The binder covered a surface of the nitrogen regulatory protein from Pseudomonadota where several loops run beside helices and a short stretch of strand. Nonpolar side chains lie among charged and polar ones there.

Target sequence: MLLIDLLTPHRTAVGVNVSSKKRLLERLAADLAEGQGEAVQQAIFESLFAREKLGSTGLGRGVAIPHGRTPGLHSAVGAFLRLSEAVDFNAIDGTPVDLIFALAVPEHFSHQHLILLSQLAEMFGDADFCQRLRAIPDSAGLYALLAEWQLTHAAA

Starting binder, an 84-residue minibinder: MKISKLIKKMYKDAKKLLKKAKKKVKKKRKKGKVTKKDIKLLAELMLFFDMIQYIRKEGKPDDKELIKIISKFLLSLKKKSLKQ

Predicted structure:
Amino acid sequence: MLLIDLLTPHRTAVGVNVSSKKRLLERLAADLAEGQGEAVQQAIFESLFAREKLGSTGLGRGVAIPHGRTPGLHSAVGAFLRLSEAVDFNAIDGTPVDLIFALAVPEHFSHQHLILLSQLAEMFGDADFCQRLRAIPDSAGLYALLAEWQLTHAAA
Amino acid sequence: MKISKLIKKMYKDAKKLLKKAKKKVKKKRKKGKVTKKDIKLLAELMLFFDMIQYIRKEGKPDDKELIKIISKFLLSLKKKSLKQ
Repeated sequence: MLLIDLLTPHRTAVGVNVSSKKRLLERLAADLAEGQGEAVQQAIFESLFAREKLGSTGLGRGVAIPHGRTPGLHSAVGAFLRLSEAVDFNAIDGTPVDLIFALAVPEHFSHQHLILLSQLAEMFGDADFCQRLRAIPDSAGLYALLAEWQLTHAAA
Repeated sequence: MKISKLIKKMYKDAKKLLKKAKKKVKKKRKKGKVTKKDIKLLAELMLFFDMIQYIRKEGKPDDKELIKIISKFLLSLKKKSLKQ
């Protein structure tokens, strides 16, 4: 399972405007739920919100990885957003976040989730790559750059 | 060692490493010295700790192979933390 397998072009966006951390989580839940209905969207939001209350998923340098275990999901789904203006996320380094990879996972655990965690950490630990993500002019380019990263960092 | 005892030990170790990584980032932020390796390690520890917390509190994995993979990953995180 690869990070790119969790994304679609529709769940990859630039130019996103949100006014707060809560509004960001609401937008992420809407994107992650894509076509699955309001009940799924609410469950995803609640799982993201509950996880954030345990401690911010803002990693520093403007990146965050909101995530949650969502009842009723059958497979993991991801969304990637780049915000027009960074939002306060209570990140450990005090930096507002503008690069967001959100992940909603089923309640069951698998070693595929370890592979995803490793890939996320590798991607967001690469400051040069994060700057490239910030420079991309549109959503299609952002998705293409993420796919390119995956090809050069392919894991089984 | 029983699987439940191993999971408890991994939880304690992961919690300790995450706390240490957070303190290091917080201190280095004051000096403007946070590196990409610091952020990568913090991300890995945060996600790993959440996973172990879930397994400890809610899941009882029957999959001994998964526990071995998790244990090896924790060992790699310990090595990374010592090198910083």

All structures and binding outcomes here were computed, and none was measured in an experiment.

In the starting model, the binder's second helix ran across the target's L59, I65, L117 and A121 and reached its R51, H67 and R69. The first helix met target I92 and D93, and the third met target F109, H111 and L114. Each variant was compared with the parent, meaning the best design up to that point. Mutations always refer to the binder.

## Variant 1

On the matter of A43V+Q53D, predicted binding was essentially unaffected. In the second helix, valine lay against the same target residues as alanine had, L59 and A121, so its extra bulk found no new partner. Position 53 only grazed target L54 with either side chain. The starting design remained the parent.

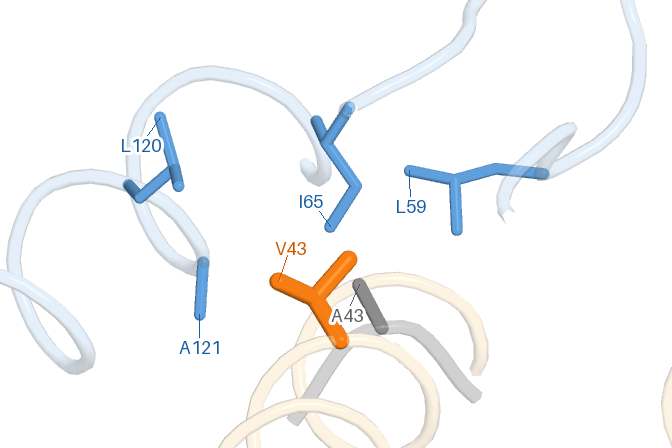
A43V near target L59, I65, L120 and A121, with the old side chain gray, the new one orange and target residues blue. These views use one predicted model apiece and draw its polar contacts as dashes; a bond that most other predictions lack is treated as absent in the text.

## Variant 2

The call for Y54L was that predicted binding went down. The binder's Y54, late in the second helix, had rested against target R69 and hydrogen-bonded to the backbone of target E107. Leucine has neither a ring nor a polar group, and may have suited this polar edge poorly. The variant could not be placed reliably and was dropped.

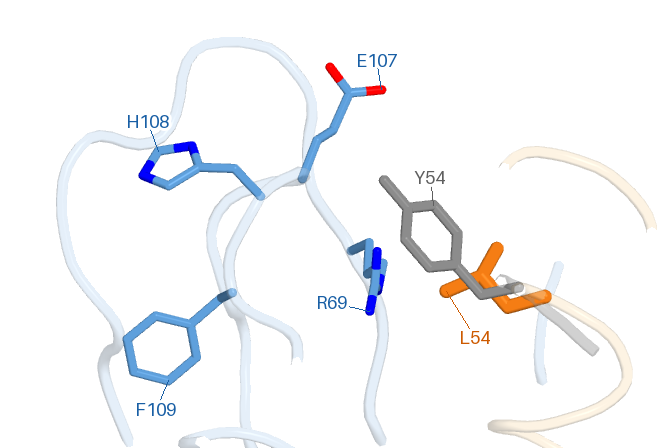
Y54L with target R69, E107, H108 and F109.

## Variant 3

Following K40R+E44N+Y54N, the binder was predicted to bind more weakly. Its K40 had formed a salt bridge with target E122, its E44 had touched target A121, and its Y54 had met target R69 and E107. Arginine preserved the first charge, while both asparagines shortened their side chains. With no trustworthy model of the complex, the loss could not be assigned to one mutation.

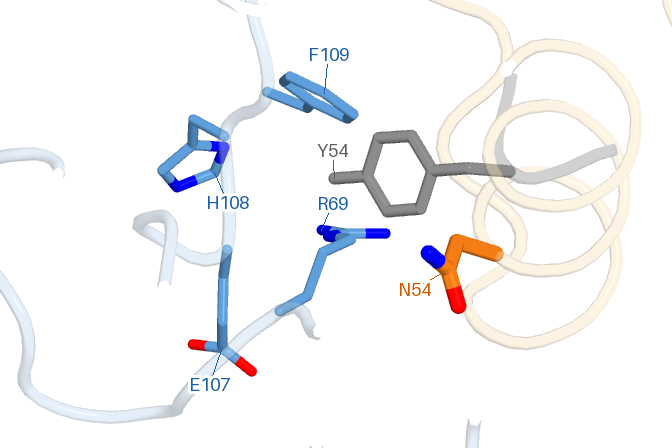
Y54N with target R69, E107, H108 and F109.

## Variant 4

For F48H+I69F, predicted binding held about level. The binder's H48 reached target L114, and its F69, in the third helix, added target I115 to the contacts with H111 and L114. Meanwhile binder M46 lost target L59 and binder L66 lost target F109. The gains and losses may have cancelled, and the parent was kept.

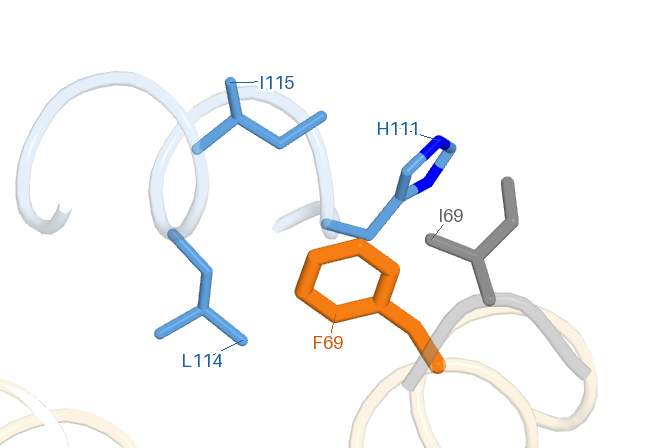
I69F with target H111, L114 and I115.

## Variant 5

With D50Y+Q53R+L66A, the call was for lower binding, and the modelled position was uncertain. The binder's D50 had made a salt bridge to target R51 and a hydrogen bond to H67. Tyrosine removed its charge, and the new R53 may have put a positive one near that arginine. Alanine also trimmed binder L66, which had covered target F109 and H111. Any of these could have contributed.

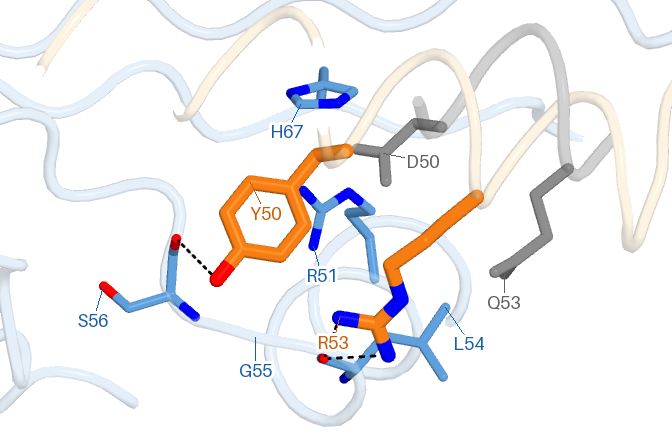
D50Y+Q53R with target R51, L54, G55, S56 and H67.

## Variant 6

Following K2S+A43I+L66F, the binder was predicted to bind more strongly. Its I43 kept target L59 and A121 and extended to F124, which valine had not done. Its F66, in the third helix, kept target F109 and H111 and added S110 and L114. Position 2 made no lasting contact before or after. Fuller nonpolar packing was the likely reason, though no mutation was tested alone. This variant became the parent.

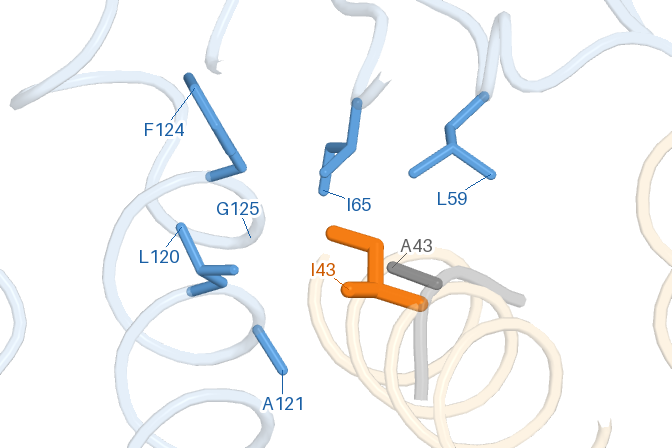
A43I with target L59, I65, L120, A121, F124 and G125.

## Variant 7

On R29M+I43R, predicted binding suffered badly, and no dependable complex emerged. Methionine could not keep the salt bridge that the parent's R29, in the first helix, made with target D93. Arginine at 43 brought a charge to a site lined by target L59, A121 and F124. Burying that charge would be costly, although its share of the loss was not isolated.

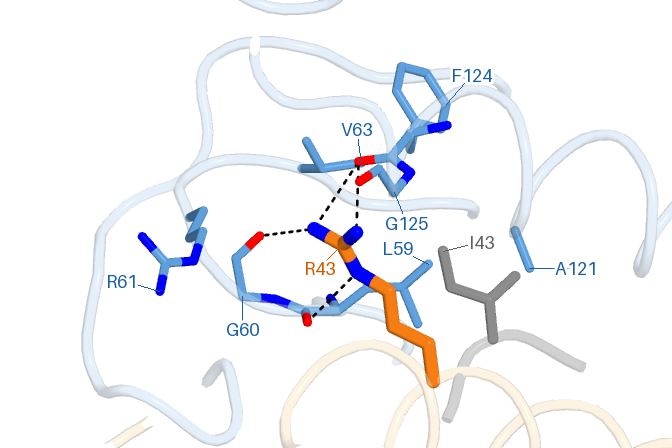
I43R with target L59, G60, R61, V63, A121, F124 and G125.

## Variant 8

The call for K26Y+E44W+D50E was a steep drop in predicted binding. The binder's K26 had leaned on target I92, and its E44 on target L117 and A121, and both became bulky aromatics. Glutamate at 50 kept the charge but was longer, perhaps too long to meet target R51 and H67 together. The placement was too uncertain to distinguish crowding from misalignment.

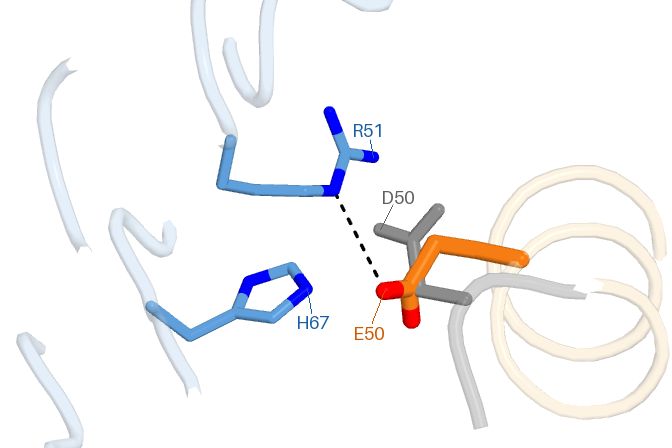
D50E with target R51 and H67.

## Variant 9

After M46E+E58Q+F73Y, the binder was expected to bind far more weakly. Its M46 had covered target T57 and L59, and its F73 had covered target L114 and L117, so both sites received more polar side chains. Glutamine at 58 also removed the charge that had paired with target R69. These were plausible costs, but there was no reliable structure to check them against.

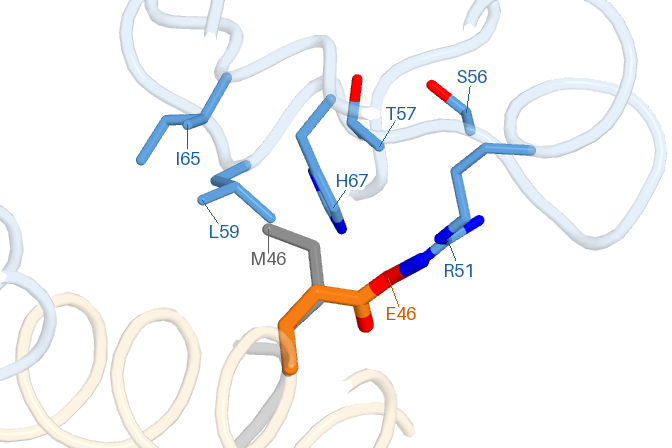
M46E with target R51, S56, T57, L59, I65 and H67.

## Variant 10

As for V34A+E58S+D62N, predicted binding suffered. In the loop before the second helix, the binder's V34 had made a backbone hydrogen bond to target R61, which alanine only brushed. Serine at 58 lost the salt bridge to target R69, and N62 lost a faint contact with target H108 and F109. Binder K26, F48 and F73 also shed contacts, suggesting a looser fit overall.

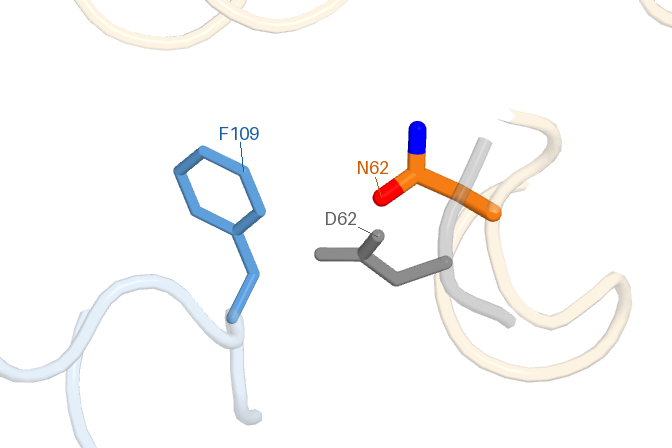
D62N near target F109, with the old binder laid onto the new pose.

## Variant 11

For K36T+L47F+D50L, the prediction was that binding fell sharply. The binder's K36 had only skimmed target G125 and D126, but its L47 had nestled among target H67, L117 and L120, where a ring may not have fitted. Leucine at 50 could supply neither the salt bridge to target R51 nor the hydrogen bond to H67. No credible arrangement was found, leaving the individual effects unresolved.

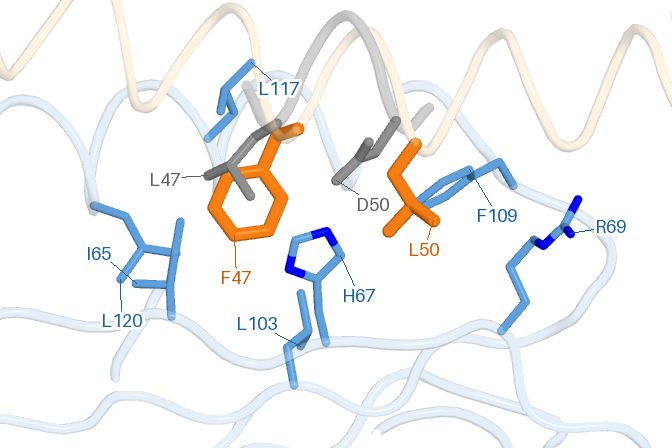
L47F+D50L with target I65, H67, R69, L103, F109, L117 and L120.

## Variant 12

Following E44V+I70P, modelled binding was much weaker and the binder's position was unresolved. Its E44 had lain against target L117 and A121, and its I70 against target L114. Proline lacks the backbone NH that a helix needs, so it may have disrupted the third helix. Valine is also a modest helix former and could have added to the damage.

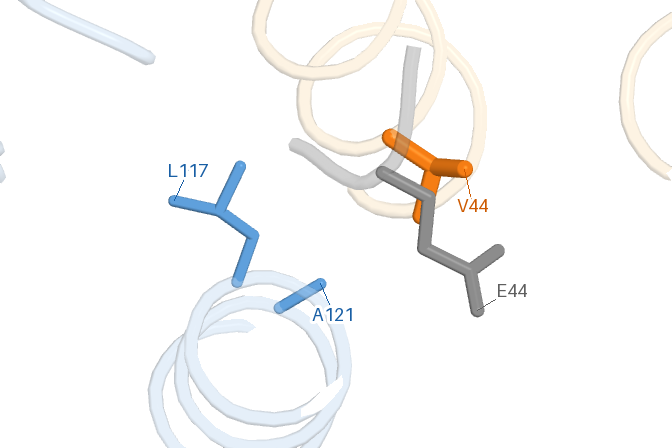
E44V with target L117 and A121.

## Variant 13

On the matter of K36G, predicted binding improved greatly. The binder's K36, at the start of the second helix, had made only glancing contact with target G125 and D126, and glycine likewise just skimmed R61 and G125. Nearby, binder V34 settled against target R61, I39 against L59 and V25 against D93, although binder R29 lost its salt bridge. Removing a long, positive side chain near target R61 may have let this end seat better. K36G was carried into the parent.

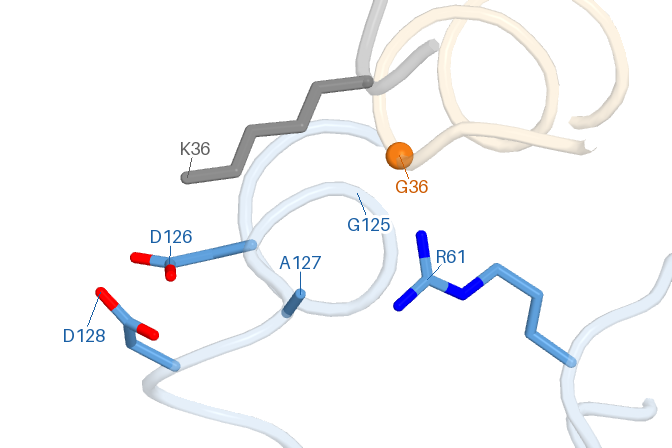
K36G with target R61, G125, D126, A127 and D128.

## Variant 14

The call for I39T+K40M+M51W was that predicted binding went far down. Threonine reduced the nonpolar surface that binder I39 had laid over target L59, G60 and R61. Methionine at 40 gave up the charge paired with target E122, and tryptophan at 51 added bulk beside target L114. The model offered no convincing complex, so none could be singled out.

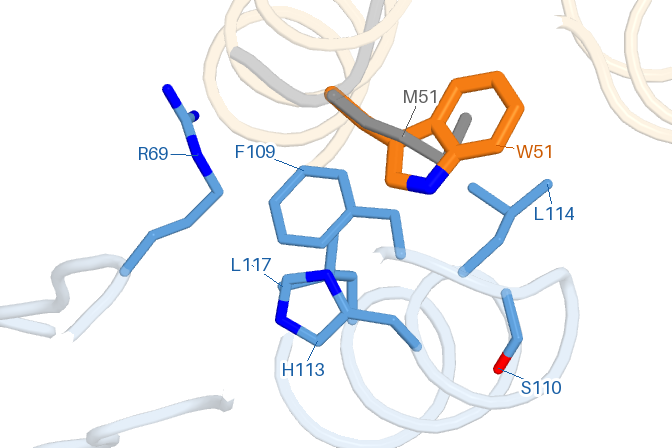
M51W with target R69, F109, S110, H113, L114 and L117.

## Variant 15

Following G36N, the binder was predicted to bind about as strongly as before. Asparagine hydrogen-bonded to target R61 and the backbone of A127, and touched G125 and D126. However, the contacts that binder V25, V34 and I39 had gained with glycine disappeared. This suggested that shedding lysine had mattered more than having glycine itself. The parent kept G36.

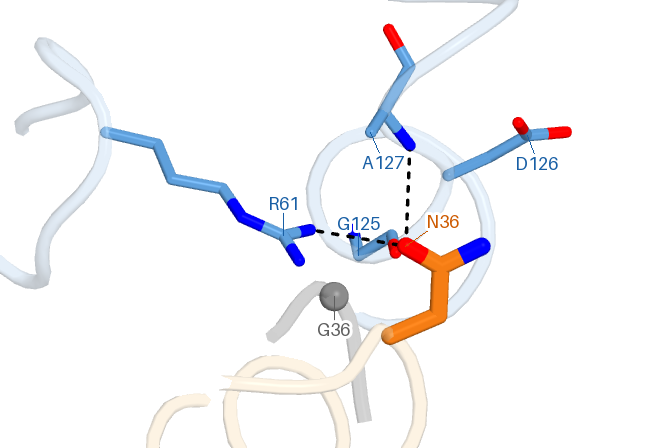
G36N with target R61, G125, D126 and A127.

## Variant 16

With Y54N alone, predicted binding was little affected. Asparagine stayed against target R69 but lost tyrosine's contact with E107, including the backbone hydrogen bond. Binder E58 formed a salt bridge with target R69, possibly compensating. Tyrosine was therefore replaceable in this parent, and Y54N may not have caused the loss in variant 3. The parent retained Y54.

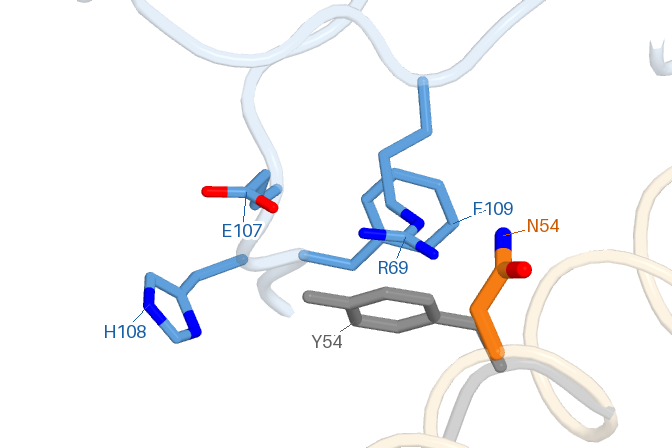
Y54N with target R69, E107, H108 and F109.

## Variant 17

For V34D+L42F+Y54K, the computed call was a large decline in binding. Binder D34 formed a salt bridge with target R61, and K54 formed one with target E107, while F42 kept leucine's partners, target L59 and I92. But K54 also sat near target R69, binder R29 approached target R61, and binder I39 lost target L59 and G60. Like-charge repulsion and lost packing may have outweighed the new salt bridges.

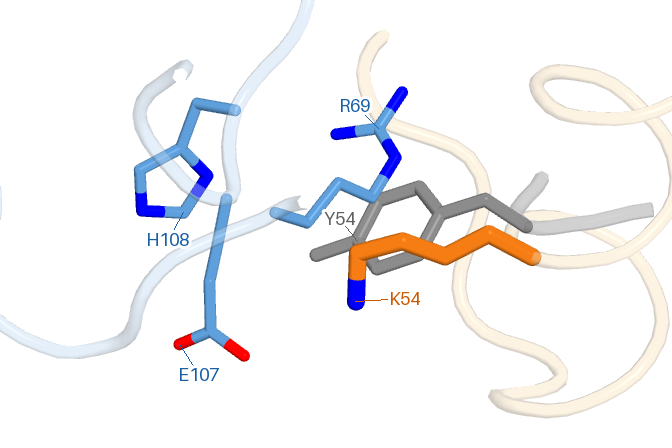
Y54K with target R69, E107 and H108.

## Variant 18

Following F73W, the binder was predicted to bind far more weakly. Its F73 had fitted against target L114 and L117, whereas tryptophan kept L114 and exchanged L117 for the polar S118. Binder E44 also lost target L117, F48 lost L114, and I39 lost L59. The larger ring apparently disturbed packing well beyond its own site, and it was not retained.

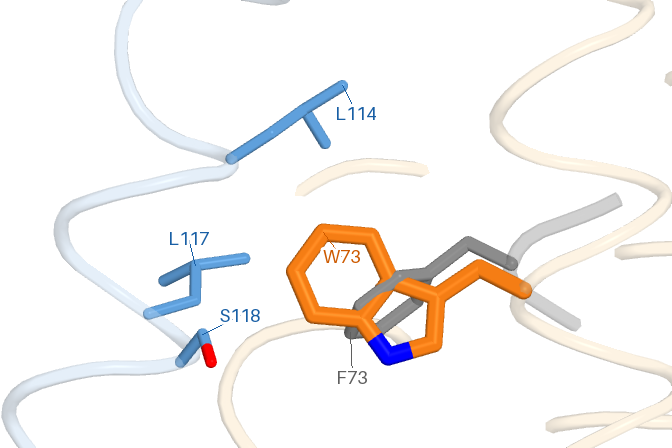
F73W with target L114, L117 and S118.

## Variant 19

On I69A+I70L, predicted binding improved. Position 69 remained marginal, with alanine just reaching target H111 and L114, and L70 met target L114 as isoleucine had. Binder F66 gained contact with target L114, and binder Y54 hydrogen-bonded to target R69. The local contacts explained little, though alanine and leucine both favor helices more than isoleucine does and may have steadied the third helix. Both mutations were kept.

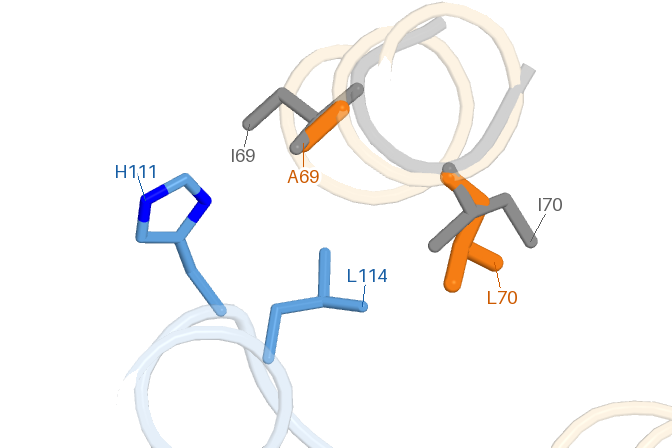
I69A+I70L with target H111 and L114.

## The resulting design

Variant 19 was the best design overall, carrying K2S+K36G+A43I+L66F+I69A+I70L. Its predicted binding was far better than that of the starting design, and its interface was modelled with confidence.

Final binder: MSISKLIKKMYKDAKKLLKKAKKKVKKKRKKGKVTGKDIKLLIELMLFFDMIQYIRKEGKPDDKEFIKALSKFLLSLKKKSLKQ

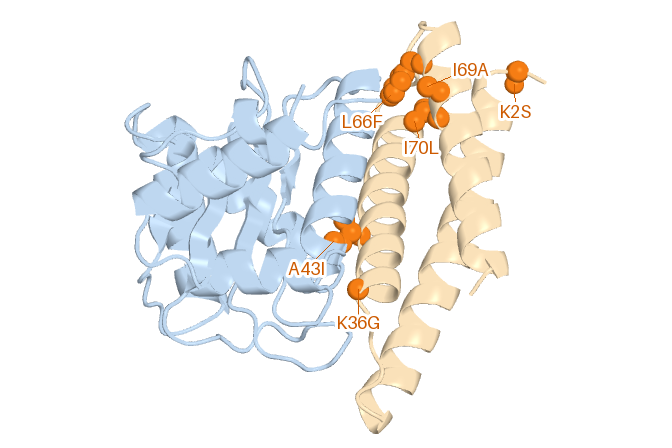
The whole final complex, with the target pale blue, the binder pale orange and side chains that differ from the start as orange spheres.

## What the target wants

The predictions favored a nonpolar face on the second helix, with binder I39, L42, I43, M46 and L47 covering the patch around target L59, I65, L117 and F124. Binder F48, M51, F66, L70 and F73 gathered around target L114, and the first helix covered target I92 and D93. Isoleucine at 43 and phenylalanine at 66 improved the prediction when introduced together, while position 73 preferred phenylalanine to tryptophan.

Among the polar contacts, the predictions favored keeping binder D50 against target R51 and H67, and binder K40 against target E122. Every variant that replaced either did worse, though always alongside other mutations. Position 54 accepted tyrosine or asparagine, both neutral and able to hydrogen-bond, and position 36 did better with glycine or asparagine than with lysine.

The predictions disfavored leucine at 54 and, less certainly because mutations were combined, charges at 43 or 46, proline in the third helix, and positive side chains close to target R61 or R69. Added hydrogen bonds and salt bridges brought no predicted gain when the surrounding packing was lost.